# Nanobody variants against ribosomal protein uL18

The target is large ribosomal subunit protein uL18 from *Staphylococcus haemolyticus*.

Target sequence: MISKIDKNKVRLKRHARVRTKLSGTAEKPRLNVYRSNKHIYAQIIDDVKGETLVQASSKDKDIASDSTSKVDLSTKVGEAIAKKASDKGIKEIVFDRGGYLYHGRVKALAEAARESGLEF

Starting nanobody (both chains are numbered sequentially): QLQLVESGGGLVQAGGSLRLSCTASGSIHAMGWFRQGPGKEREFVASIRWSDGRTYYADSVKGRFTISRDNAKNTLYLQMNSLKSEDTAVYYCAAYERDSGFKMRRHWGKGTRVTVSS

This is the structural model for those sequences.
Amino acid sequence: MISKIDKNKVRLKRHARVRTKLSGTAEKPRLNVYRSNKHIYAQIIDDVKGETLVQASSKDKDIASDSTSKVDLSTKVGEAIAKKASDKGIKEIVFDRGGYLYHGRVKALAEAARESGLEF
Amino acid sequence: QLQLVESGGGLVQAGGSLRLSCTASGSIHAMGWFRQGPGKEREFVASIRWSDGRTYYADSVKGRFTISRDNAKNTLYLQMNSLKSEDTAVYYCAAYERDSGFKMRRHWGKGTRVTVSS
């Protein structure tokens, strides 16, 4: 039963390795990305306190009602997380691509967040 | 090396208008403006993506400021209308290089001072 790679398991192993070197603080929290087949999720996390400071996803009503592509939804999530961060005074973050390759939807989210004013 | 040359700052009365510009010497993915008021931290003002012109604005300037670009001149503009004393700041041009990837390199201009008097 090895003809097929469990992509989620490979991603989780890769993410665990990244997390040994990457942590968020209150001053520079971690922007984490999770991607399912239909949706993309972003969280900004203070790893010292174990708290999610803000979050946004393609399931949010003001994003989900749009009939755009998955890449465009990812852009909108990036815009939303950056706005919510700004409202809470969060200016700088460390980006955690969640064990995904920096491509497609993950890239679109990150670019939109940067262009909306988050520094990373 | 990417270089940014800013202009357009000055003294203006409240309610007035001012136009900033910033010329880049290299390949651009996106450009924008940040500002730092007296005794305040630097804050985002507006940005524009070079390829498709998608814009983003801070809530504090939305409806009053317009960001635009001239691809042929590699130049960024910020039209500032209905200026308030709270808009007094040093305005910094910022640019992201094309192909900046995950390790995005942001370049900063030297800043141009805008003073809004009552």

All structures and binding effects here are computed predictions, not measurements.

## 1. What does p.Phe102Gly + p.Arg106Glu do?

In the starting design, the first reference, binder Phe102 rests against target Phe95 and Tyr102 and makes a backbone hydrogen bond to target Arg114. Binder Arg106 forms a salt bridge with target Glu119 and a hydrogen bond to the target's Leu118 backbone.

The mutant is predicted to bind worse and has no reliable pose. Glutamate may repel target Glu119, while glycine offers no side chain for packing.

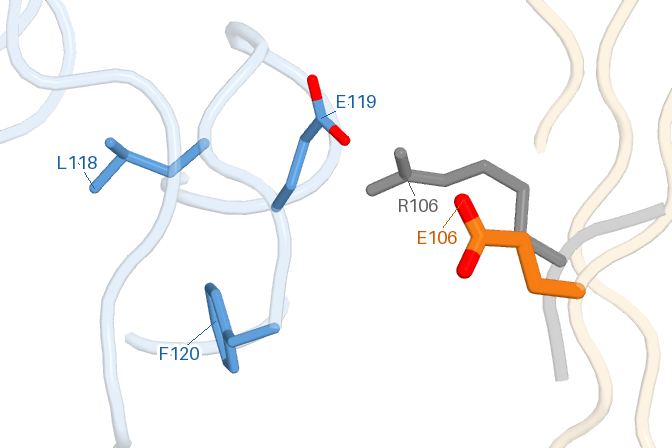
p.Arg106Glu is overlaid on the reference pose, with the old side chain gray, the new one orange, and target Leu118, Glu119 and Phe120 blue. In every panel, a dashed line is a polar contact in that particular model; the text counts only contacts that most of the models share.

## 2. How does p.His29Asp + p.Met104Trp fare?

Binder His29 hydrogen-bonds to target Glu115, and binder Met104 lies against target Arg114.

The pair is predicted to be strongly deleterious, and no dependable complex emerges. Aspartate may be repelled by target Glu115, and tryptophan may crowd its neighbours.

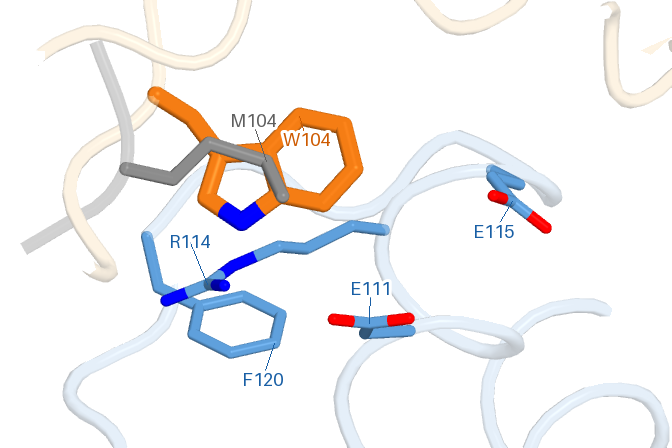
p.Met104Trp is shown with target Glu111, Arg114, Glu115 and Phe120.

## 3. What follows from p.Gly101Leu + p.Arg106Tyr?

Binder Gly101 only grazes target Tyr102 and Arg114, while binder Arg106 engages target Leu118 and Glu119.

Binding is predicted to be much weaker, and the nanobody's placement is uncertain. Tyrosine cannot form the salt bridge, and leucine may not fit where glycine does.

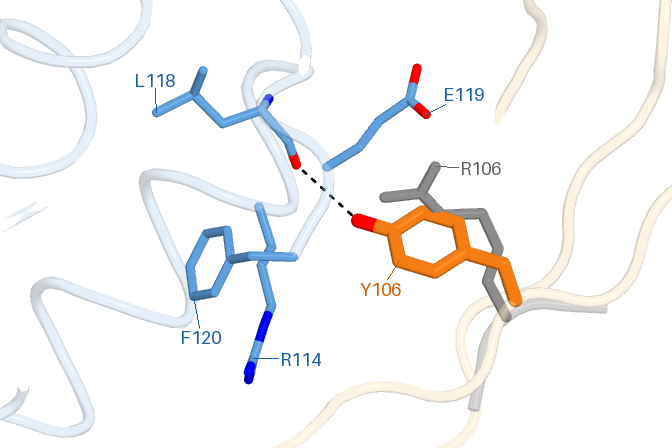
p.Arg106Tyr appears with target Arg114, Leu118, Glu119 and Phe120.

## 4. What is the effect of p.Ala30Tyr?

The methyl group of binder Ala30 sits against target Glu115.

This substitution alone is predicted to be strongly deleterious. There is no trustworthy pose to inspect, but the site probably lacks room for a ring.

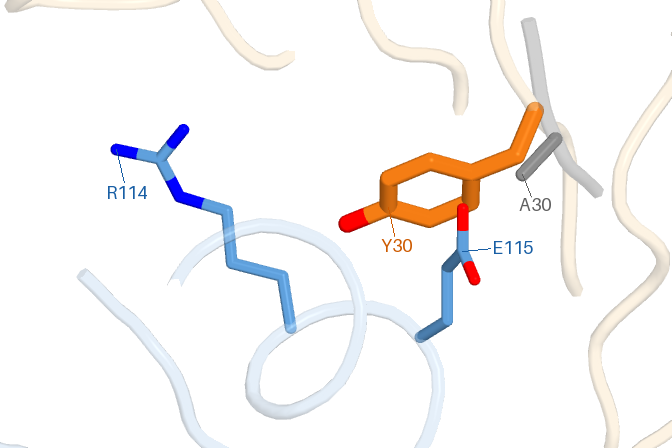
p.Ala30Tyr is drawn beside target Arg114 and Glu115.

## 5. How does p.Arg54Ala + p.Gly101Leu compare?

Binder Arg54 forms a salt bridge with target Glu79 but also lies near the positive target Lys76. Binder Gly101 skims target Tyr102 and Arg114.

The mutant is predicted to bind far worse and cannot be placed reliably. It shares binder Leu101 with mutant 3, which casts suspicion on the leucine without isolating it.

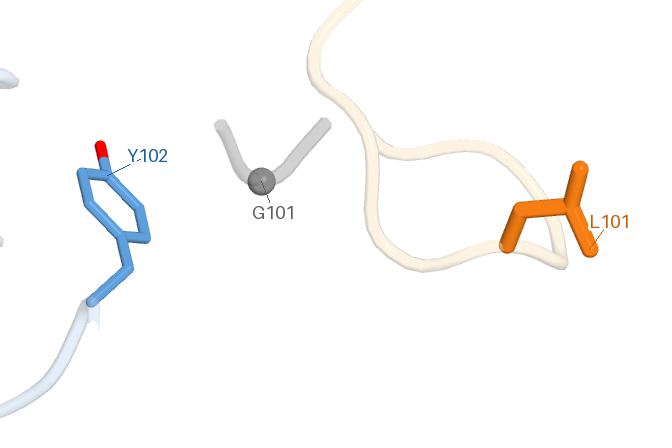
p.Gly101Leu is overlaid on the reference pose near target Tyr102.

## 6. What happens with p.Phe102Asp + p.Arg106Val?

Binder Phe102 contacts target Phe95, Tyr102 and Arg114, and binder Arg106 holds target Leu118 and Glu119.

The mutant is predicted to bind better and becomes the reference. Binder Asp102 forms a salt bridge with target Arg97 and still meets target Tyr102, whereas binder Val106 merely brushes target Arg114. The new charge pair plausibly outweighs the lost one, although the two substitutions are not separated.

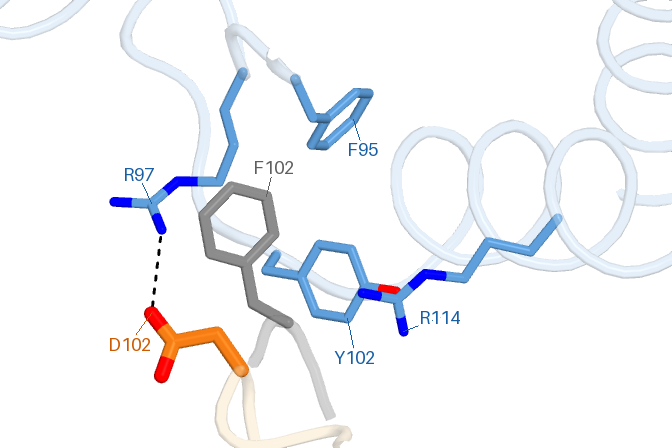
p.Phe102Asp is shown among target Phe95, Arg97, Tyr102 and Arg114.

## 7. What does p.Tyr96Arg + p.Met104Ile do?

Binder Tyr96 and Met104 both lean on target Arg114, and the methionine also reaches target Glu111.

The combination is predicted to be strongly deleterious, leaving the pose unresolved. The new arginine may repel target Arg114, and branched isoleucine may fit less easily than flexible methionine.

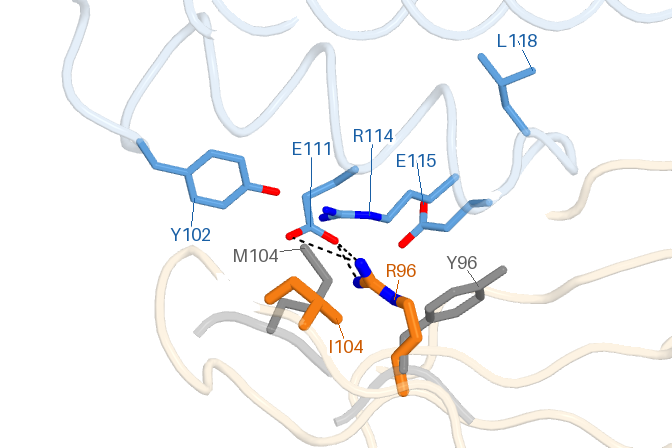
p.Tyr96Arg + p.Met104Ile appears with target Tyr102, Glu111, Arg114, Glu115 and Leu118.

## 8. How does p.Ala30Leu + p.Gly101Ser fare?

Binder Ala30 abuts target Glu115, while binder Gly101 hardly reaches target Tyr102.

This mutant is predicted to bind much more weakly, with no dependable geometry. Together with mutant 4, it suggests that binder position 30 must stay small, though the serine may contribute.

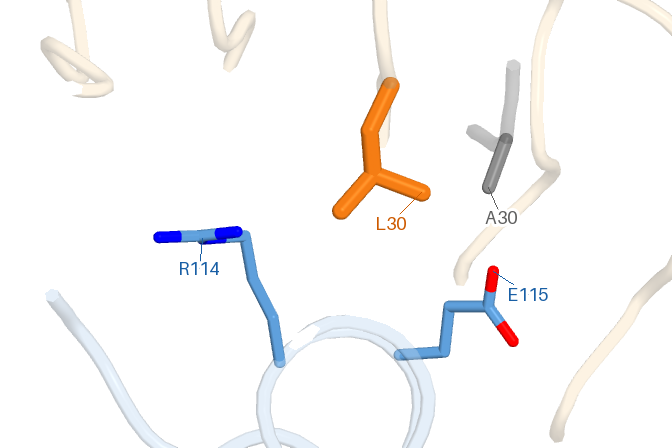
p.Ala30Leu is drawn with target Arg114 and Glu115.

## 9. What comes of p.Arg49Tyr + p.Tyr96Asp?

Binder Arg49 makes a salt bridge with target Glu115, and binder Tyr96 lies against target Arg114.

Far worse binding is predicted, and the new contacts cannot be assigned. Losing a charge pair and an aromatic surface may cost more than any attraction between aspartate and target Arg114 repays.

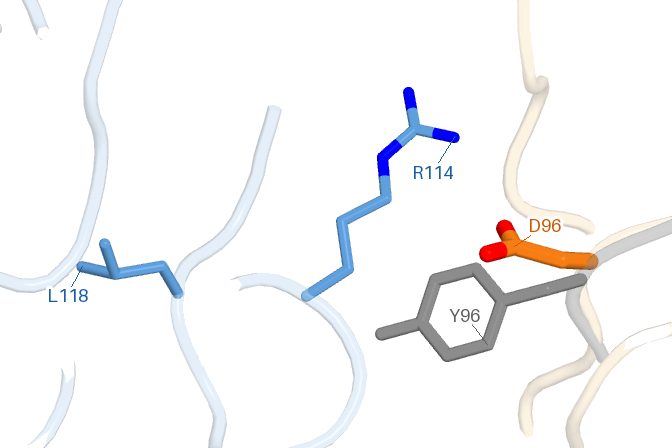
p.Tyr96Asp is overlaid on the reference pose beside target Arg114 and Leu118.

## 10. What about p.His29Asp + p.Tyr96Trp?

Binder His29 touches target Glu111 and hydrogen-bonds to target Glu115. Binder Tyr96 meets target Arg114.

The pair is predicted to be strongly deleterious and yields no reliable pose. As in mutant 2, an aspartate facing the target's glutamates is a plausible cause.

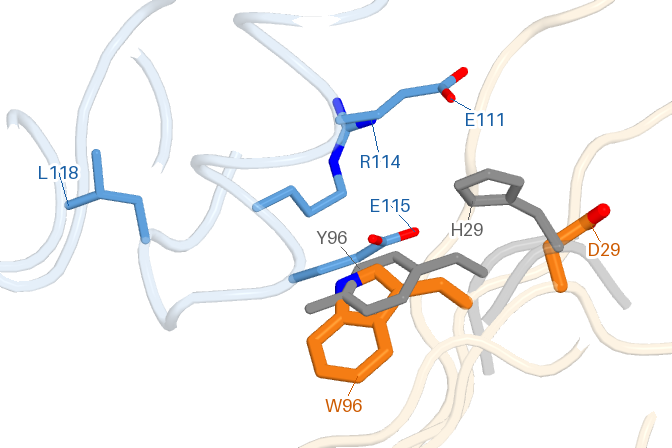
p.His29Asp + p.Tyr96Trp is shown with target Glu111, Arg114, Glu115 and Leu118.

## 11. How does p.Arg54Tyr + p.Tyr96Lys compare?

In this reference, binder Arg54 only skims target Thr75 and Glu79, while binder Tyr96 rests on target Arg114.

The mutant is predicted to bind far worse, and its placement is unclear. Like mutant 7, it replaces a ring with a positive charge near target Arg114, which may cause repulsion.

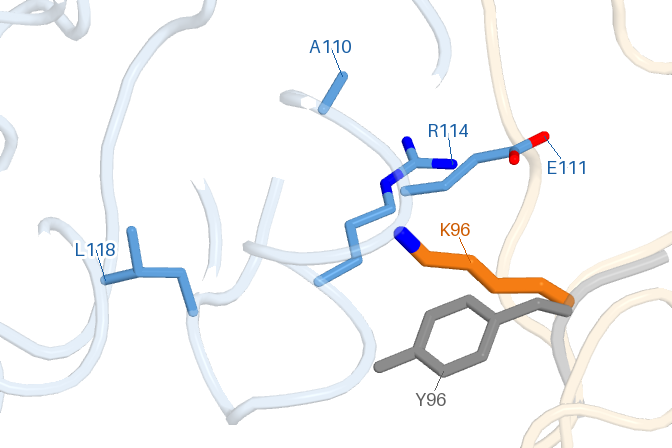
p.Tyr96Lys is overlaid on the reference pose with target Ala110, Glu111, Arg114 and Leu118.

## 12. What does p.Met104Trp do alone?

Binder Met104 lies against target Glu111 and Arg114.

The substitution is predicted to be deleterious, so mutant 6 remains the reference. Tryptophan keeps both contacts and adds target Glu115, but binder Tyr96 loses its contact with target Arg114. The larger ring seems to gain surface at its neighbour's expense.

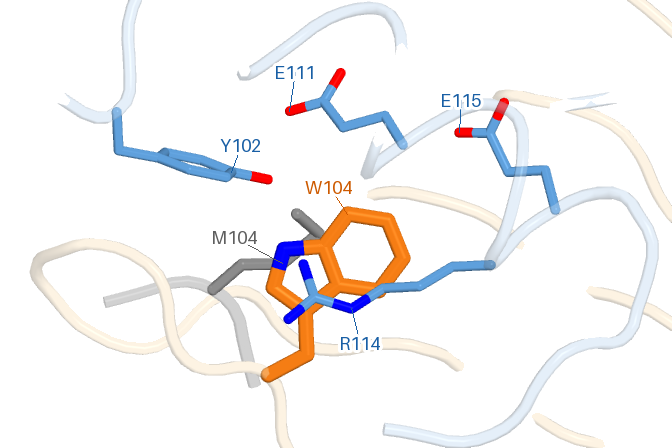
p.Met104Trp appears among target Tyr102, Glu111, Arg114 and Glu115.

## 13. What is the effect of p.Asp99Ile?

Binder Asp99 makes no consistent contact with the target.

The mutant is predicted to bind much more tightly and becomes the reference. Isoleucine makes no consistent contact either, but the interface shifts elsewhere. Binder Phe34 moves from target Glu119 to Gly117, binder Glu41 gains a salt bridge with target Lys91, and binder Phe44 reaches target Glu115. Binder Tyr56 loses its hydrogen bond to target Glu79 and its contact with target Ser116.

These exchanges do not clearly explain so large a gain. A change in loop shape or overall charge may be involved.

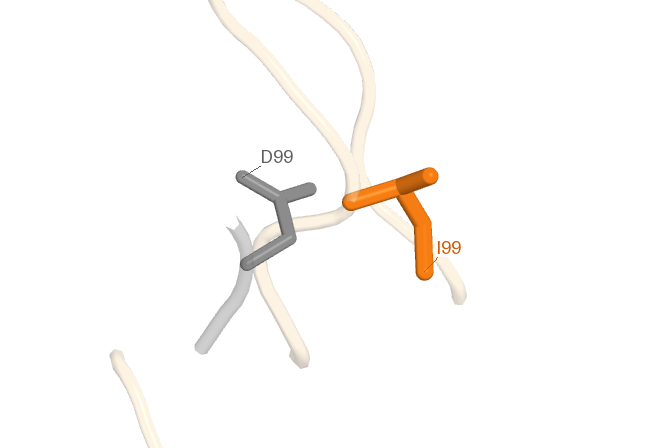
p.Asp99Ile is shown with the previous binder overlaid on the new pose and no target residue near enough to draw.

## 14. What happens with p.Asp102Val?

Binder Asp102 pairs with target Arg97, touches target Tyr102 and makes a backbone hydrogen bond to target Arg114.

Valine is predicted to be deleterious and is not kept. It preserves the backbone bond and nestles against target Phe95, Tyr102 and Phe120, but gives up the salt bridge. Among other shifts, binder Ala30 and Phe34 lose their contacts with target Glu115 and Gly117, respectively. Charge pairing appears to matter more here than added hydrophobic contact.

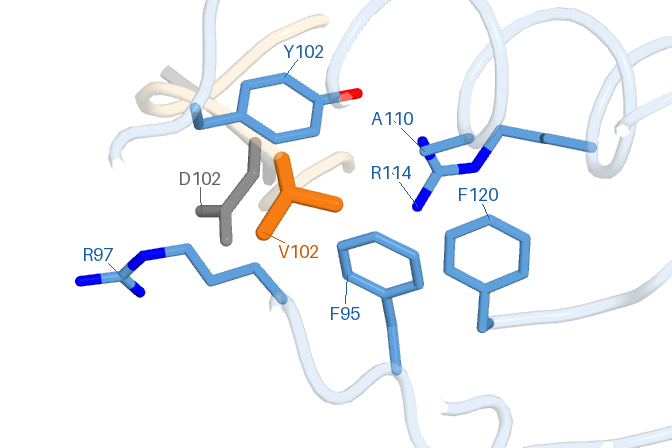
p.Asp102Val is drawn with target Phe95, Arg97, Tyr102, Arg114 and Phe120.

## 15. How does p.Tyr96Trp + p.Val106Arg fare?

Binder Tyr96 rests on target Arg114, while binder Val106 has no lasting target contact.

The pair is predicted to be beneficial and is carried forward. Binder Trp96 stays against target Arg114, and binder Arg106 takes over the salt bridge to target Glu119 from binder Arg42. Either substitution could supply the gain. Because tryptophan is tolerated here, p.His29Asp looks the likelier problem in mutant 10.

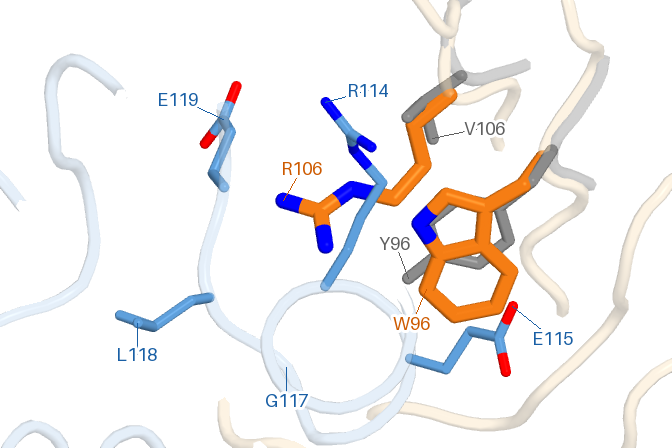
p.Tyr96Trp + p.Val106Arg appears with target Arg114, Glu115, Gly117, Leu118 and Glu119.

## 16. What follows from p.Gly101Ala + p.Arg106Asn?

Binder Gly101 lightly touches target Tyr102, and binder Arg106 forms a salt bridge with target Glu119.

The mutant is predicted to bind more weakly, so the reference stands. Alanine still just brushes target Tyr102, and asparagine only grazes target Arg114 and Phe120. Binder Arg42 recovers its pairing with target Glu119, but binder Glu41 and Arg54 lose theirs with target Lys91 and Asp72. Poorer charge pairing may be responsible, though alanine could also affect the loop.

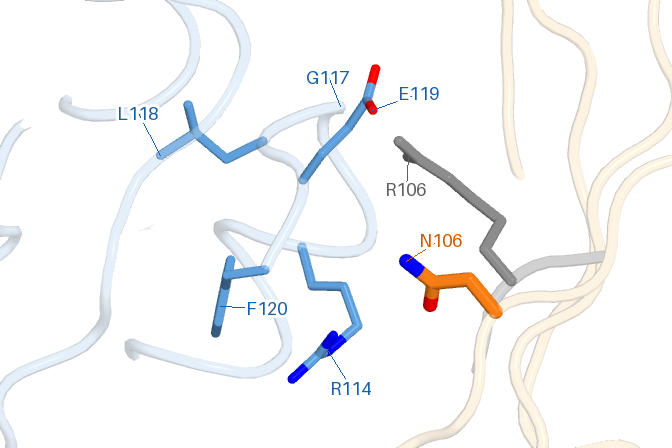
p.Arg106Asn is shown with target Arg114, Gly117, Leu118, Glu119 and Phe120.

## Which design ranks highest?

Mutant 15 does, and it is predicted to bind far better than the start. Its net change is p.Tyr96Trp + p.Asp99Ile + p.Phe102Asp, with binder position 106 back at arginine.

Final sequence: QLQLVESGGGLVQAGGSLRLSCTASGSIHAMGWFRQGPGKEREFVASIRWSDGRTYYADSVKGRFTISRDNAKNTLYLQMNSLKSEDTAVYYCAAWERISGDKMRRHWGKGTRVTVSS

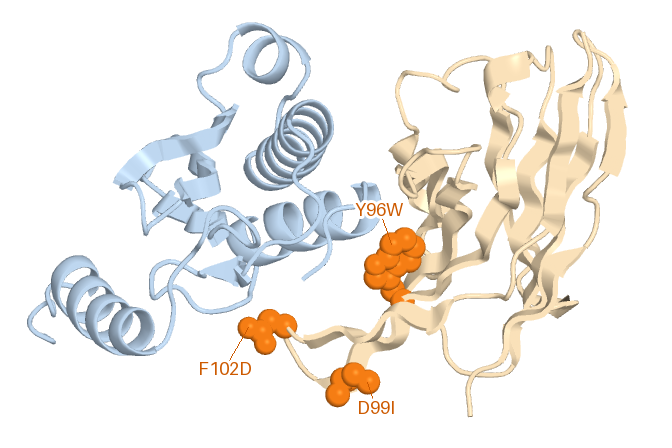
The final complex has the target pale blue and the binder pale orange, with side chains that differ from the start as orange spheres.

## What does this target want from a binder?

The predictions favor a close fit around the target's helical Glu111, Arg114 and Glu115. Binder His29, Ser47 and Arg49 make polar contacts with target Glu115, with a small Ala30 alongside. An aromatic ring at binder position 96 and a flexible Met104 cover target Arg114, while binder Phe44 and Tyr56 extend the packing.

Around this core, they favor complementary charges, notably binder Asp102 for target Arg97 and binder Arg106 for target Glu119. Binder Glu41, Arg54, Asp59 and Arg98 pair with target Lys91, Asp72, Lys83 and Glu111, respectively. Isoleucine is preferred to aspartate at binder position 99, despite lacking a steady contact.

The predictions disfavor added bulk at binder positions 30 and 104, and valine in place of Asp102. On the weaker evidence of paired substitutions, they also argue against an acid at 29, a charged residue at 96, and replacing the binder's Arg49 or Gly101.